# Antibody substitutions against a PqqD family protein

The target is a PqqD family protein from Thiotrichaceae: MVKPTTRSPLKKEDIVLRDIGDETVLYNPQTKAIHVLNKTSSMVWESCDGKHSLEMIEKKIRDKFEVSSAQDVKEDIIESLNKFSELGLINQ

The starting antibody Fv, with each chain numbered sequentially, is: VH: QVQLVQSGAEVKETGESLNISCKVSGNYSYFNIPSWVRQMPGNGLEWMGRIISGLDLLNYRPSFQGHVTISADKSTSTAYLQWRSLKASDTAMYYCAREDSINLSPSWFLFYIVIWGQGTMVTVSS VL: EIVMTQSPLTLPVTPGAPASISCRSSQSLLSLGGYNLLDWYLQKPGQSPQLLIYLASNRASGVPDRFSGSGSGTDFTLKISRVEAEDVGVYYCMQDLVNADFGQGTRLEIK

A model of the two together, with the target as the first chain:
Amino acid sequence: MVKPTTRSPLKKEDIVLRDIGDETVLYNPQTKAIHVLNKTSSMVWESCDGKHSLEMIEKKIRDKFEVSSAQDVKEDIIESLNKFSELGLINQ
Amino acid sequence: QVQLVQSGAEVKETGESLNISCKVSGNYSYFNIPSWVRQMPGNGLEWMGRIISGLDLLNYRPSFQGHVTISADKSTSTAYLQWRSLKASDTAMYYCAREDSINLSPSWFLFYIVIWGQGTMVTVSS
Amino acid sequence: EIVMTQSPLTLPVTPGAPASISCRSSQSLLSLGGYNLLDWYLQKPGQSPQLLIYLASNRASGVPDRFSGSGSGTDFTLKISRVEAEDVGVYYCMQDLVNADFGQGTRLEIK
């Protein structure tokens, strides 16, 4: 079951973001791991500032990509947040 | 085959500057991550720091930060270890080492030290 | 800053006998995905170090089957099933989770 956060997601403090070509790369010095993000996950990550709810992130993505109101945008966001949580990239 | 070739031995005096180099041949990893390791005479190995070249990120052991500078030139595949002012306690063998990545999933990589250079002996007289 | 403690520091071994080297870390080296970021290196006399074992238990390319690594969390072991003359040197464990740290080294000697 996908569990959306009820709070605004927040990046861990020491995660480093870099762009290499068309890819966004996260480096976690706590785990010495490098994670490569696709375009959608990159936008979700940028919104993990503790100030954006799931609904606000969805709106931001829909505005950026001019996507009709498709249910799969929200599902993709939840999937990205769950992945970030599993990889220890966001608090909680 | 990846090889690391370091610059030759150095004999210097206290207070002089020094730049030693490590050239990587056959760079085939997704990320080029040179590390520097010190071995003082009769002692064990001591990691000094690394540069994650593709990300322009530097990690120093705190005891070396401010005393040495680690850098890389991507166009020549060469890593550098630099001193602005050498101390007698800098007398040691210096190894460069290259970390390589292992792909745990399509989007998740780890790295570890795989290949070592031949070493550069630095002797600092007072 | 992870303190890596090796035991013993000097290991005299009869040729053909087994050898075991312990490495203990001051904090867990277990990372995401269940990987332990602990490597073993051998520095033969007059040579640069060479990788033996990575991620606690994986033999590096070209390393003989007599070498094996095991352990998890804070306690790790390198074993040599039958020591040969060419195995003489100093063995180092290294954590690579947070700014790498080497153990003090274990000098293996033939007696």
């Amino acid at each position: 079951m996908v569990k959306p956060t009820t709070r605004s997601p927040l990046k861990k403090e020491d995660i480093v973001l870099r762009d290499i070509g068309d890819e966004t790369v996260l480096y976690n010095p706590q785990t010495k791991a490098i994670h490569v993000l696709n375009k959608t996950s990159s936008m979700v990550w940028e919104s993990c500032d503790g100030k954006h709810s799931l609904e606000m992130i969805e709106k931001k993505i829909r505005d950026k990509f001019e996507v009709s109101s498709a249910q799969d945008v929200k599902e993709d966001i939840i999937e990205s947040l769950n992945k970030f949580s599993e990889l220890g990239l966001i608090n909680q | 085959q990846v090889q690391l070739v370091q610059s030759g031995a150095e004999v210097k005096e206290t207070g002089e500057s020094l730049n030693i180099s490590c050239k990587v041949s056959g760079n085939y990893s997704y990320f080029n991550i040179p590390s520097w390791v010190r071995q003082m005479p009769g002692n064990g190995l001591e990691w000094m720091g690394r540069i994650i070249s593709g990300l322009d990120l530097l990690n120093y052991r705190p005891s070396f930060q401010g005393h040495v500078t680690i850098s890389a030139d991507k166009s020549t595949s060469t890593a550098y270890l630099q001193w602005r002012s050498l101390k007698a306690s800098d007398t040691a063998m210096y190894y460069c080492a290259r970390e390589d990545s292992i792909n745990l999933s399509p989007s998740w990589f780890l790295f570890y030290i795989v290949i070592w250079g031949q070493g550069t002996m630095v002797t600092v007289s007072s | 800053e992870i303190v890596m403690t090796q035991s013993p520091l000097t290991l005299p071994v009869t040729p053909g006998a087994p050898a075991s080297i312990s490495c203990r870390s001051s904090q867990s080296l277990l990372s995401l995905g269940g990987y332990n970021l602990l490597d073993w290196y051998l520095q033969k006399p007059g040579q640069s170090p060479q990788l033996l074992i990575y991620l606690a238990s994986n033999r590096a390319s070209g390393v003989p089957d007599r070498f094996s690594g095991s352990g998890s969390g804070t306690d790790f072991t390198l074993k040599i099933s039958r020591v040969e003359a060419e195995d003489v040197g100093v063995y180092y464990c290294m954590q690579d989770l947070v700014n790498a740290d080497f153990g003090q080294g274990t000098r293996l000697e033939i007696k």

Every structure and binding effect described here comes from computation, and none from experiment.

## Loops of the light and heavy chains

What happens when light Ser31, in CDR-L1, changes to Asp? The mutant underperforms the starting design in silico. Neither has a reliable pose on the target, so the cost of adding a negative charge cannot be traced to a contact. The starting design remains the baseline.

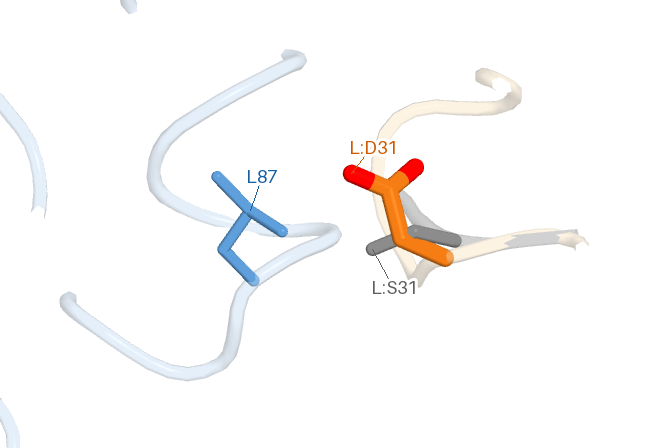
Light Ser31 to Asp near target Leu87, with the old binder overlaid on the new pose, the old side chain in gray, the new one in orange and the target in blue. The close-ups each come from a single predicted structure, whose polar contacts are dashed; the text goes by what most predictions agree on, which may be fewer bonds.

How does heavy Leu110 to Glu, in CDR-H3, fare? It brings a predicted loss. The binding geometry is still unsettled, so we can only infer that an acid suits this position less well than a hydrophobic side chain.

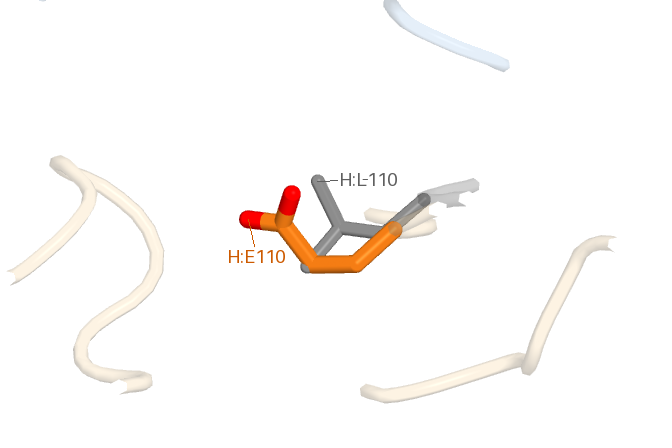
Heavy Leu110 to Glu, with the old binder overlaid on the new pose and no target residue near enough to draw.

What does reversing a charge in CDR-L3, light Asp96 to Lys, do? The modelled interaction gets weaker. With no dependable pose, either the missing acid or the added positive charge could be responsible.

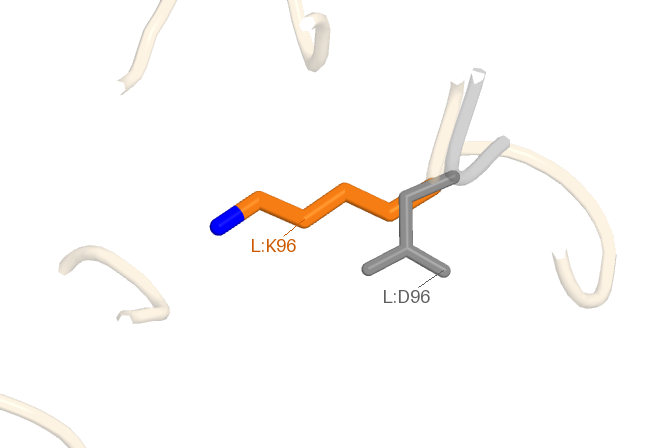
Light Asp96 to Lys, with the old binder overlaid on the new pose and no target residue within drawing range.

Does heavy Tyr30 to Phe, in CDR-H1, make a difference? The prediction is essentially unchanged, and Tyr stays. The substitution removes only a hydroxyl, whose role is hard to judge while the antibody's placement remains uncertain.

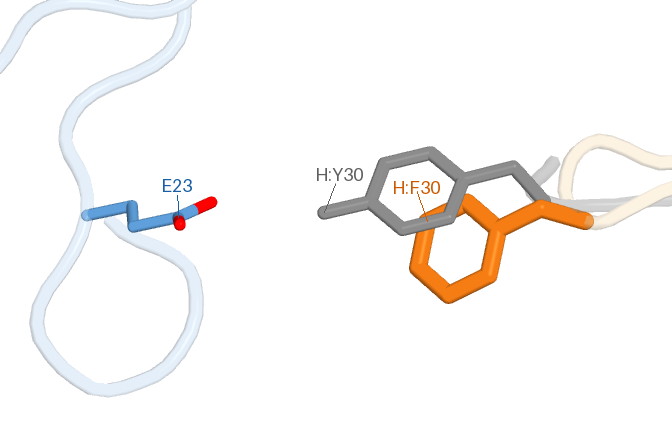
Heavy Tyr30 to Phe, shown with target Glu23.

What about light Asp96 to Val? This mutant underperforms the baseline in silico, again without a trustworthy pose. Since both a basic and a nonpolar replacement fall short, the loss of the acid is a plausible common cause.

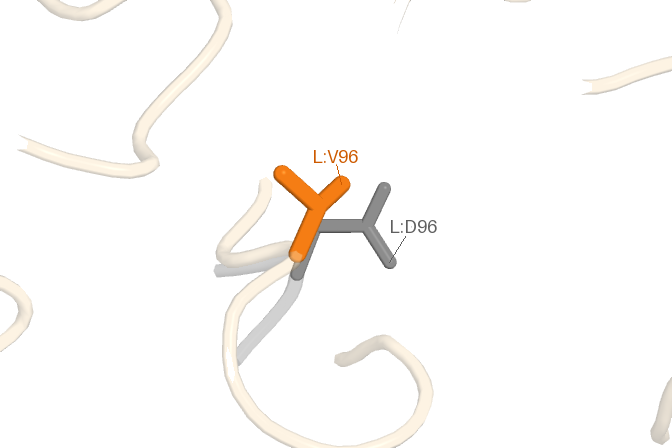
Light Asp96 to Val, with the old binder overlaid on the new pose and no target residue close enough to show.

How does CDR-H3 respond to heavy Phe111 to His? The result is a predicted loss. His keeps a flat ring but is smaller and more polar, which may matter, although there are no reliable contacts to check.

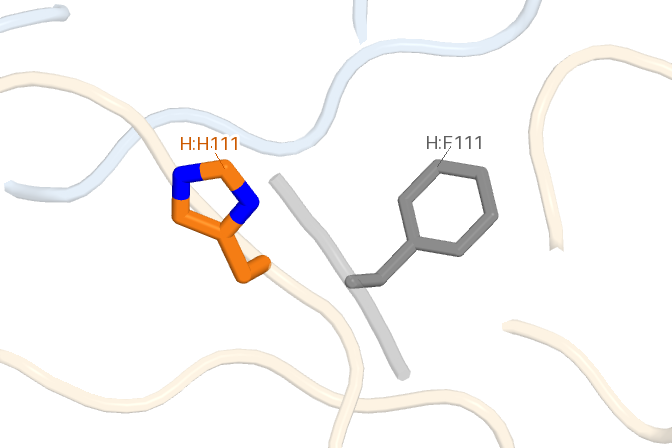
Heavy Phe111 to His, with the old binder overlaid on the new pose and no target residue near enough to appear.

What follows from heavy Glu99 to Gln, at the base of CDR-H3? The modelled interaction weakens. Gln has nearly the same shape without the charge, so the charge may be useful, but neither model places the antibody firmly enough to say how.

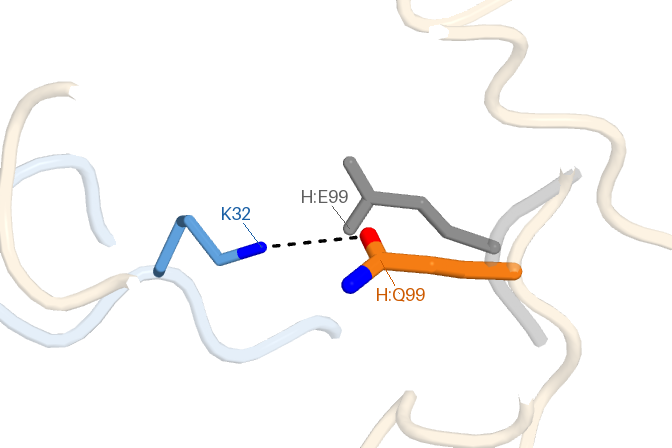
Heavy Glu99 to Gln near target Lys32, with the old binder overlaid on the new pose.

Does heavy Phe109 to Tyr, in the same loop, shift the prediction? It comes out about level, and the pose remains unresolved. The aromatic ring survives and the extra hydroxyl shows no clear effect, so the baseline is still the starting design.

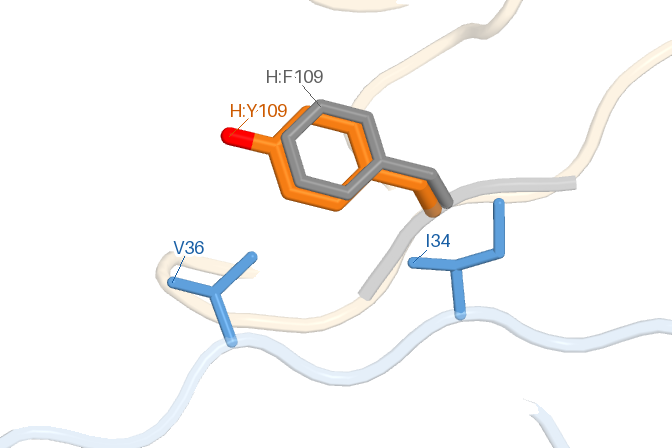
Heavy Phe109 to Tyr, shown with target Ile34 and Val36.

## The CDR-H3 and CDR-L3 loops

What comes of heavy Trp108 to Thr? This mutant outperforms the starting design in silico and becomes the baseline. A credible pose now appears, in which heavy Thr108 hydrogen-bonds to target His35 and rests against it. A small side chain with a hydroxyl can offer His35 a polar partner at close range, whereas the bulky indole may have kept the loop from settling on this target strand. That is an inference, since the Trp version has no reliable pose for comparison.

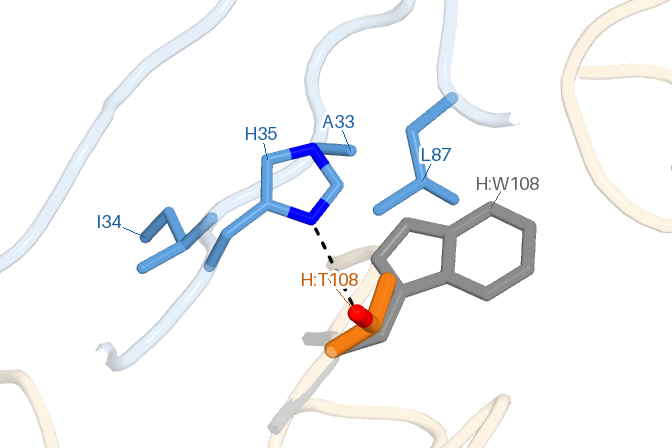
Heavy Trp108 to Thr, shown with target Ala33, Ile34, His35 and Leu87.

How does light Ala100 to Ser, in CDR-L3, compare? Predicted binding holds about steady, and Ala is kept. Neither side chain touches the target consistently. Elsewhere, light Leu37 loses its contact with target Lys32, at no evident cost.

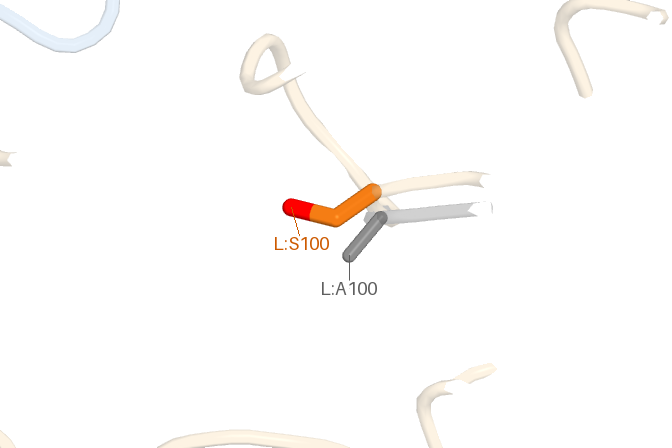
Light Ala100 to Ser, with no target residue near enough to draw.

What is the effect of light Asp96 to Ser? The predicted loss is large, and the mutant is set aside. In the baseline, light Asp96 lies against target Lys32 and forms a salt bridge with it. Ser has no charge to offer, and with it the whole pose becomes unreliable. Lys, Val and Ser all remove the carboxylate and all do worse, which suggests that this charge pair helps anchor the antibody.

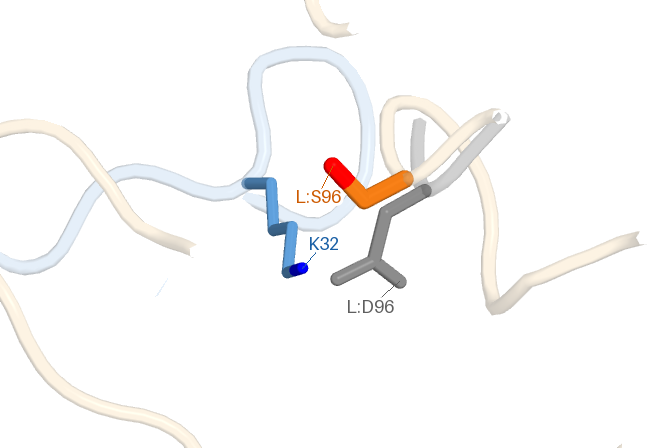
Light Asp96 to Ser beside target Lys32, with the mutant overlaid on the earlier design's pose.

## The CDR-H2 and CDR-L1 loops

What does heavy Gly54 to Arg, in CDR-H2, do? The modelled interaction gets stronger, and Arg54 joins Thr108 in the baseline. Gly only grazes target Ile20, whereas Arg packs against it. No salt bridge appears, so the benefit may come from the long aliphatic stem of Arg covering a hydrophobic side chain. The gain comes even though heavy Phe31 loses contact with target Ile20 and heavy Ser107 stops packing against target Val36.

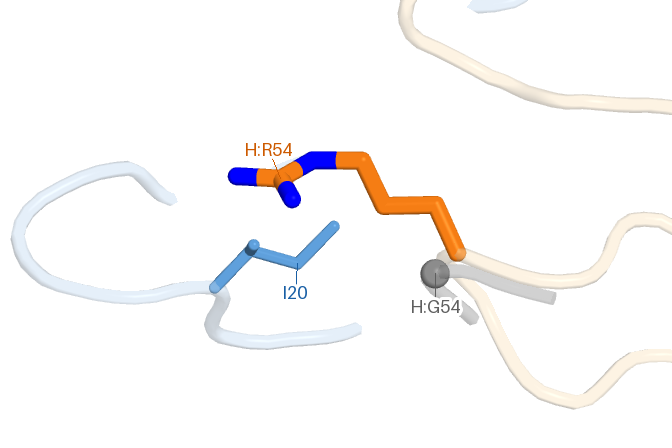
Heavy Gly54 to Arg, shown with target Ile20.

Does heavy Leu57 to Ile, further along that loop, matter? It makes little difference in silico, so Leu stays. Leu touches target Val16, Arg18 and Tyr27, while Ile keeps Val16 and Tyr27 but gives up Arg18. This patch seems to accept either branched hydrophobic shape.

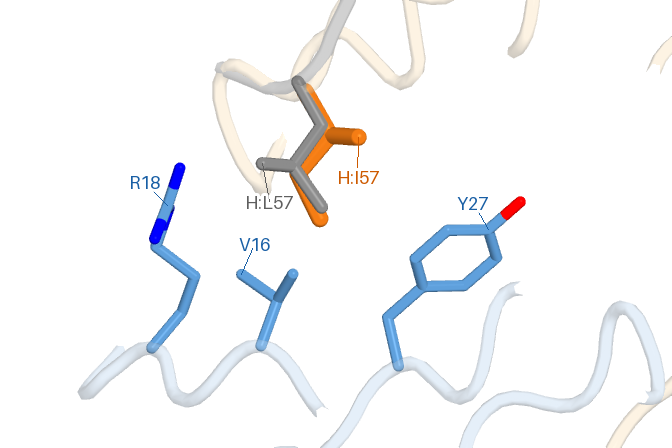
Heavy Leu57 to Ile, shown with target Val16, Arg18 and Tyr27.

Where does light Leu32 to Phe, in CDR-L1, lead? It leads to a predicted loss, and Leu is retained. Leu sits against target Thr31 and Leu87, and Phe keeps both while also reaching target Ala33. However, neighboring light Ser31 loses its hydrogen bond to the backbone of target Thr31. The larger ring may nudge the loop out of position, a reminder that extra contact need not mean a better fit.

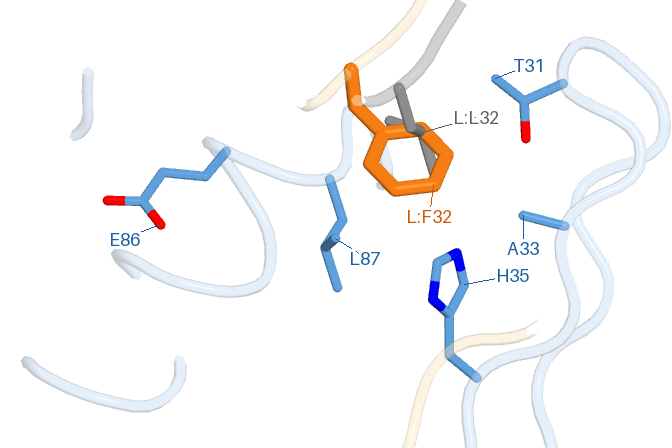
Light Leu32 to Phe, shown with target Thr31, Ala33, His35, Glu86 and Leu87.

## CDR-H3 along the target strand

How does heavy Ser107 to Gly turn out? It gives a predicted gain and is carried into the baseline. Both residues make the same backbone-to-backbone hydrogen bond with target Val36, so the contacts do not explain the difference. Gly allows a wider range of backbone angles, which might let the loop meet the strand with less strain.

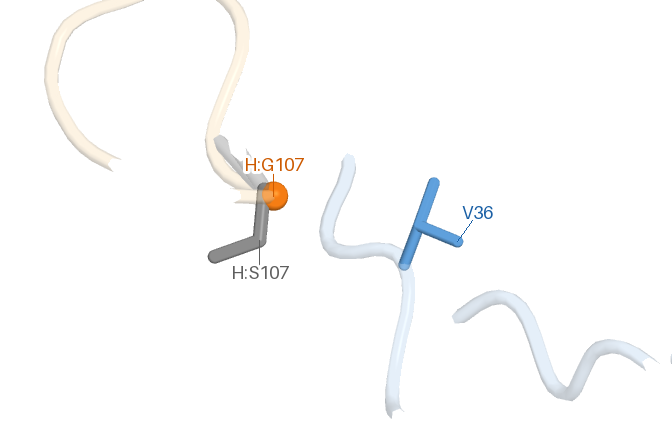
Heavy Ser107 to Gly, shown with target Val36.

And what of heavy Phe109 to Leu? The mutant underperforms in silico, so Phe stays. The backbone hydrogen bond with target Ile34 survives, but Leu does not pack against target Val36 as Phe does, and heavy Phe111 also loses contact with target Tyr27. Tyr was roughly neutral here, albeit before a pose had emerged, so an aromatic ring may supply reach that Leu lacks.

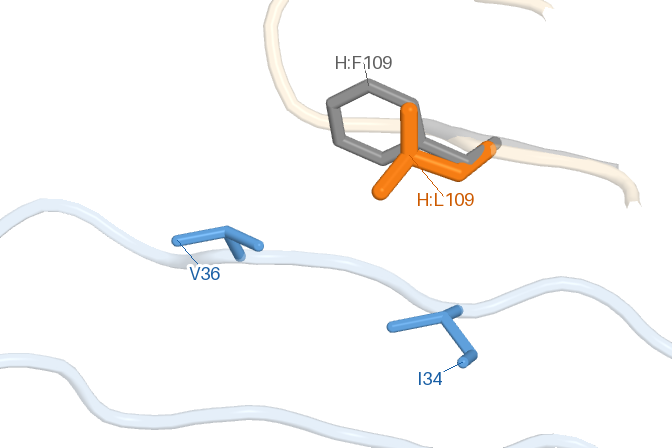
Heavy Phe109 to Leu, shown with target Ile34 and Val36.

## The interface as a whole

The best design carries three heavy-chain substitutions: Trp108 to Thr, Gly54 to Arg and Ser107 to Gly. It far outperforms the starting design in silico, though confidence in its modelled interface is only moderate.

Its sequence is: VH: QVQLVQSGAEVKETGESLNISCKVSGNYSYFNIPSWVRQMPGNGLEWMGRIISRLDLLNYRPSFQGHVTISADKSTSTAYLQWRSLKASDTAMYYCAREDSINLSPGTFLFYIVIWGQGTMVTVSS VL: EIVMTQSPLTLPVTPGAPASISCRSSQSLLSLGGYNLLDWYLQKPGQSPQLLIYLASNRASGVPDRFSGSGSGTDFTLKISRVEAEDVGVYYCMQDLVNADFGQGTRLEIK

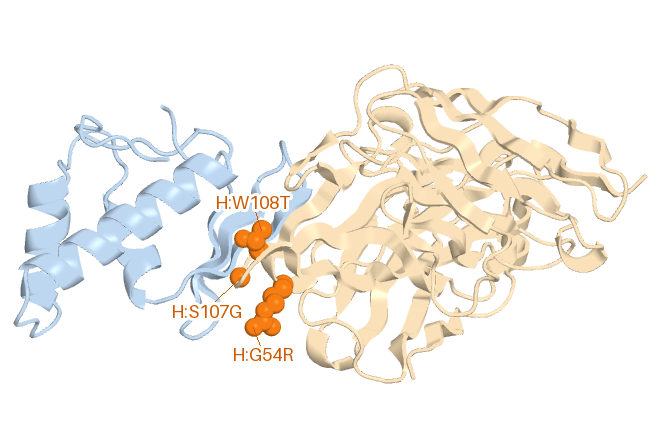
The whole final complex, with the target in pale blue, the antibody in pale orange and the positions that differ from the start as orange spheres.

What does this target want from a binder? The predictions favor a CDR-H3 that lies along the target strand from Lys32 to Val36, with heavy Gly107 and Phe109 pairing their backbones with target Val36 and Ile34. They favor Gly at heavy 107, a small polar Thr at heavy 108 facing target His35, and an aromatic ring at heavy 109 over target Val36. Hydrophobic residues continue the contact, with heavy Leu110 on target Ala33 and heavy Phe111 on target Tyr27, Lys32 and Ile34.

On the light chain, the clearest predicted preference is an acid at position 96, paired with target Lys32. Light Ser31 hydrogen-bonds to the backbone of target Thr31, and a moderately sized Leu at light 32 fits against target Thr31 and Leu87. In CDR-H2, the models favor a side chain at heavy 54 that reaches target Ile20, as Arg does, and accept Leu or Ile at heavy 57 against target Val16 and Tyr27.

The predictions argue most strongly against removing the acid at light 96. They also disfavor bulky rings at heavy 108 and light 32, and Leu at heavy 109. On weaker evidence, from models without a settled pose, they discourage acids at light 31 and heavy 110, His at heavy 111, and neutralizing heavy Glu99.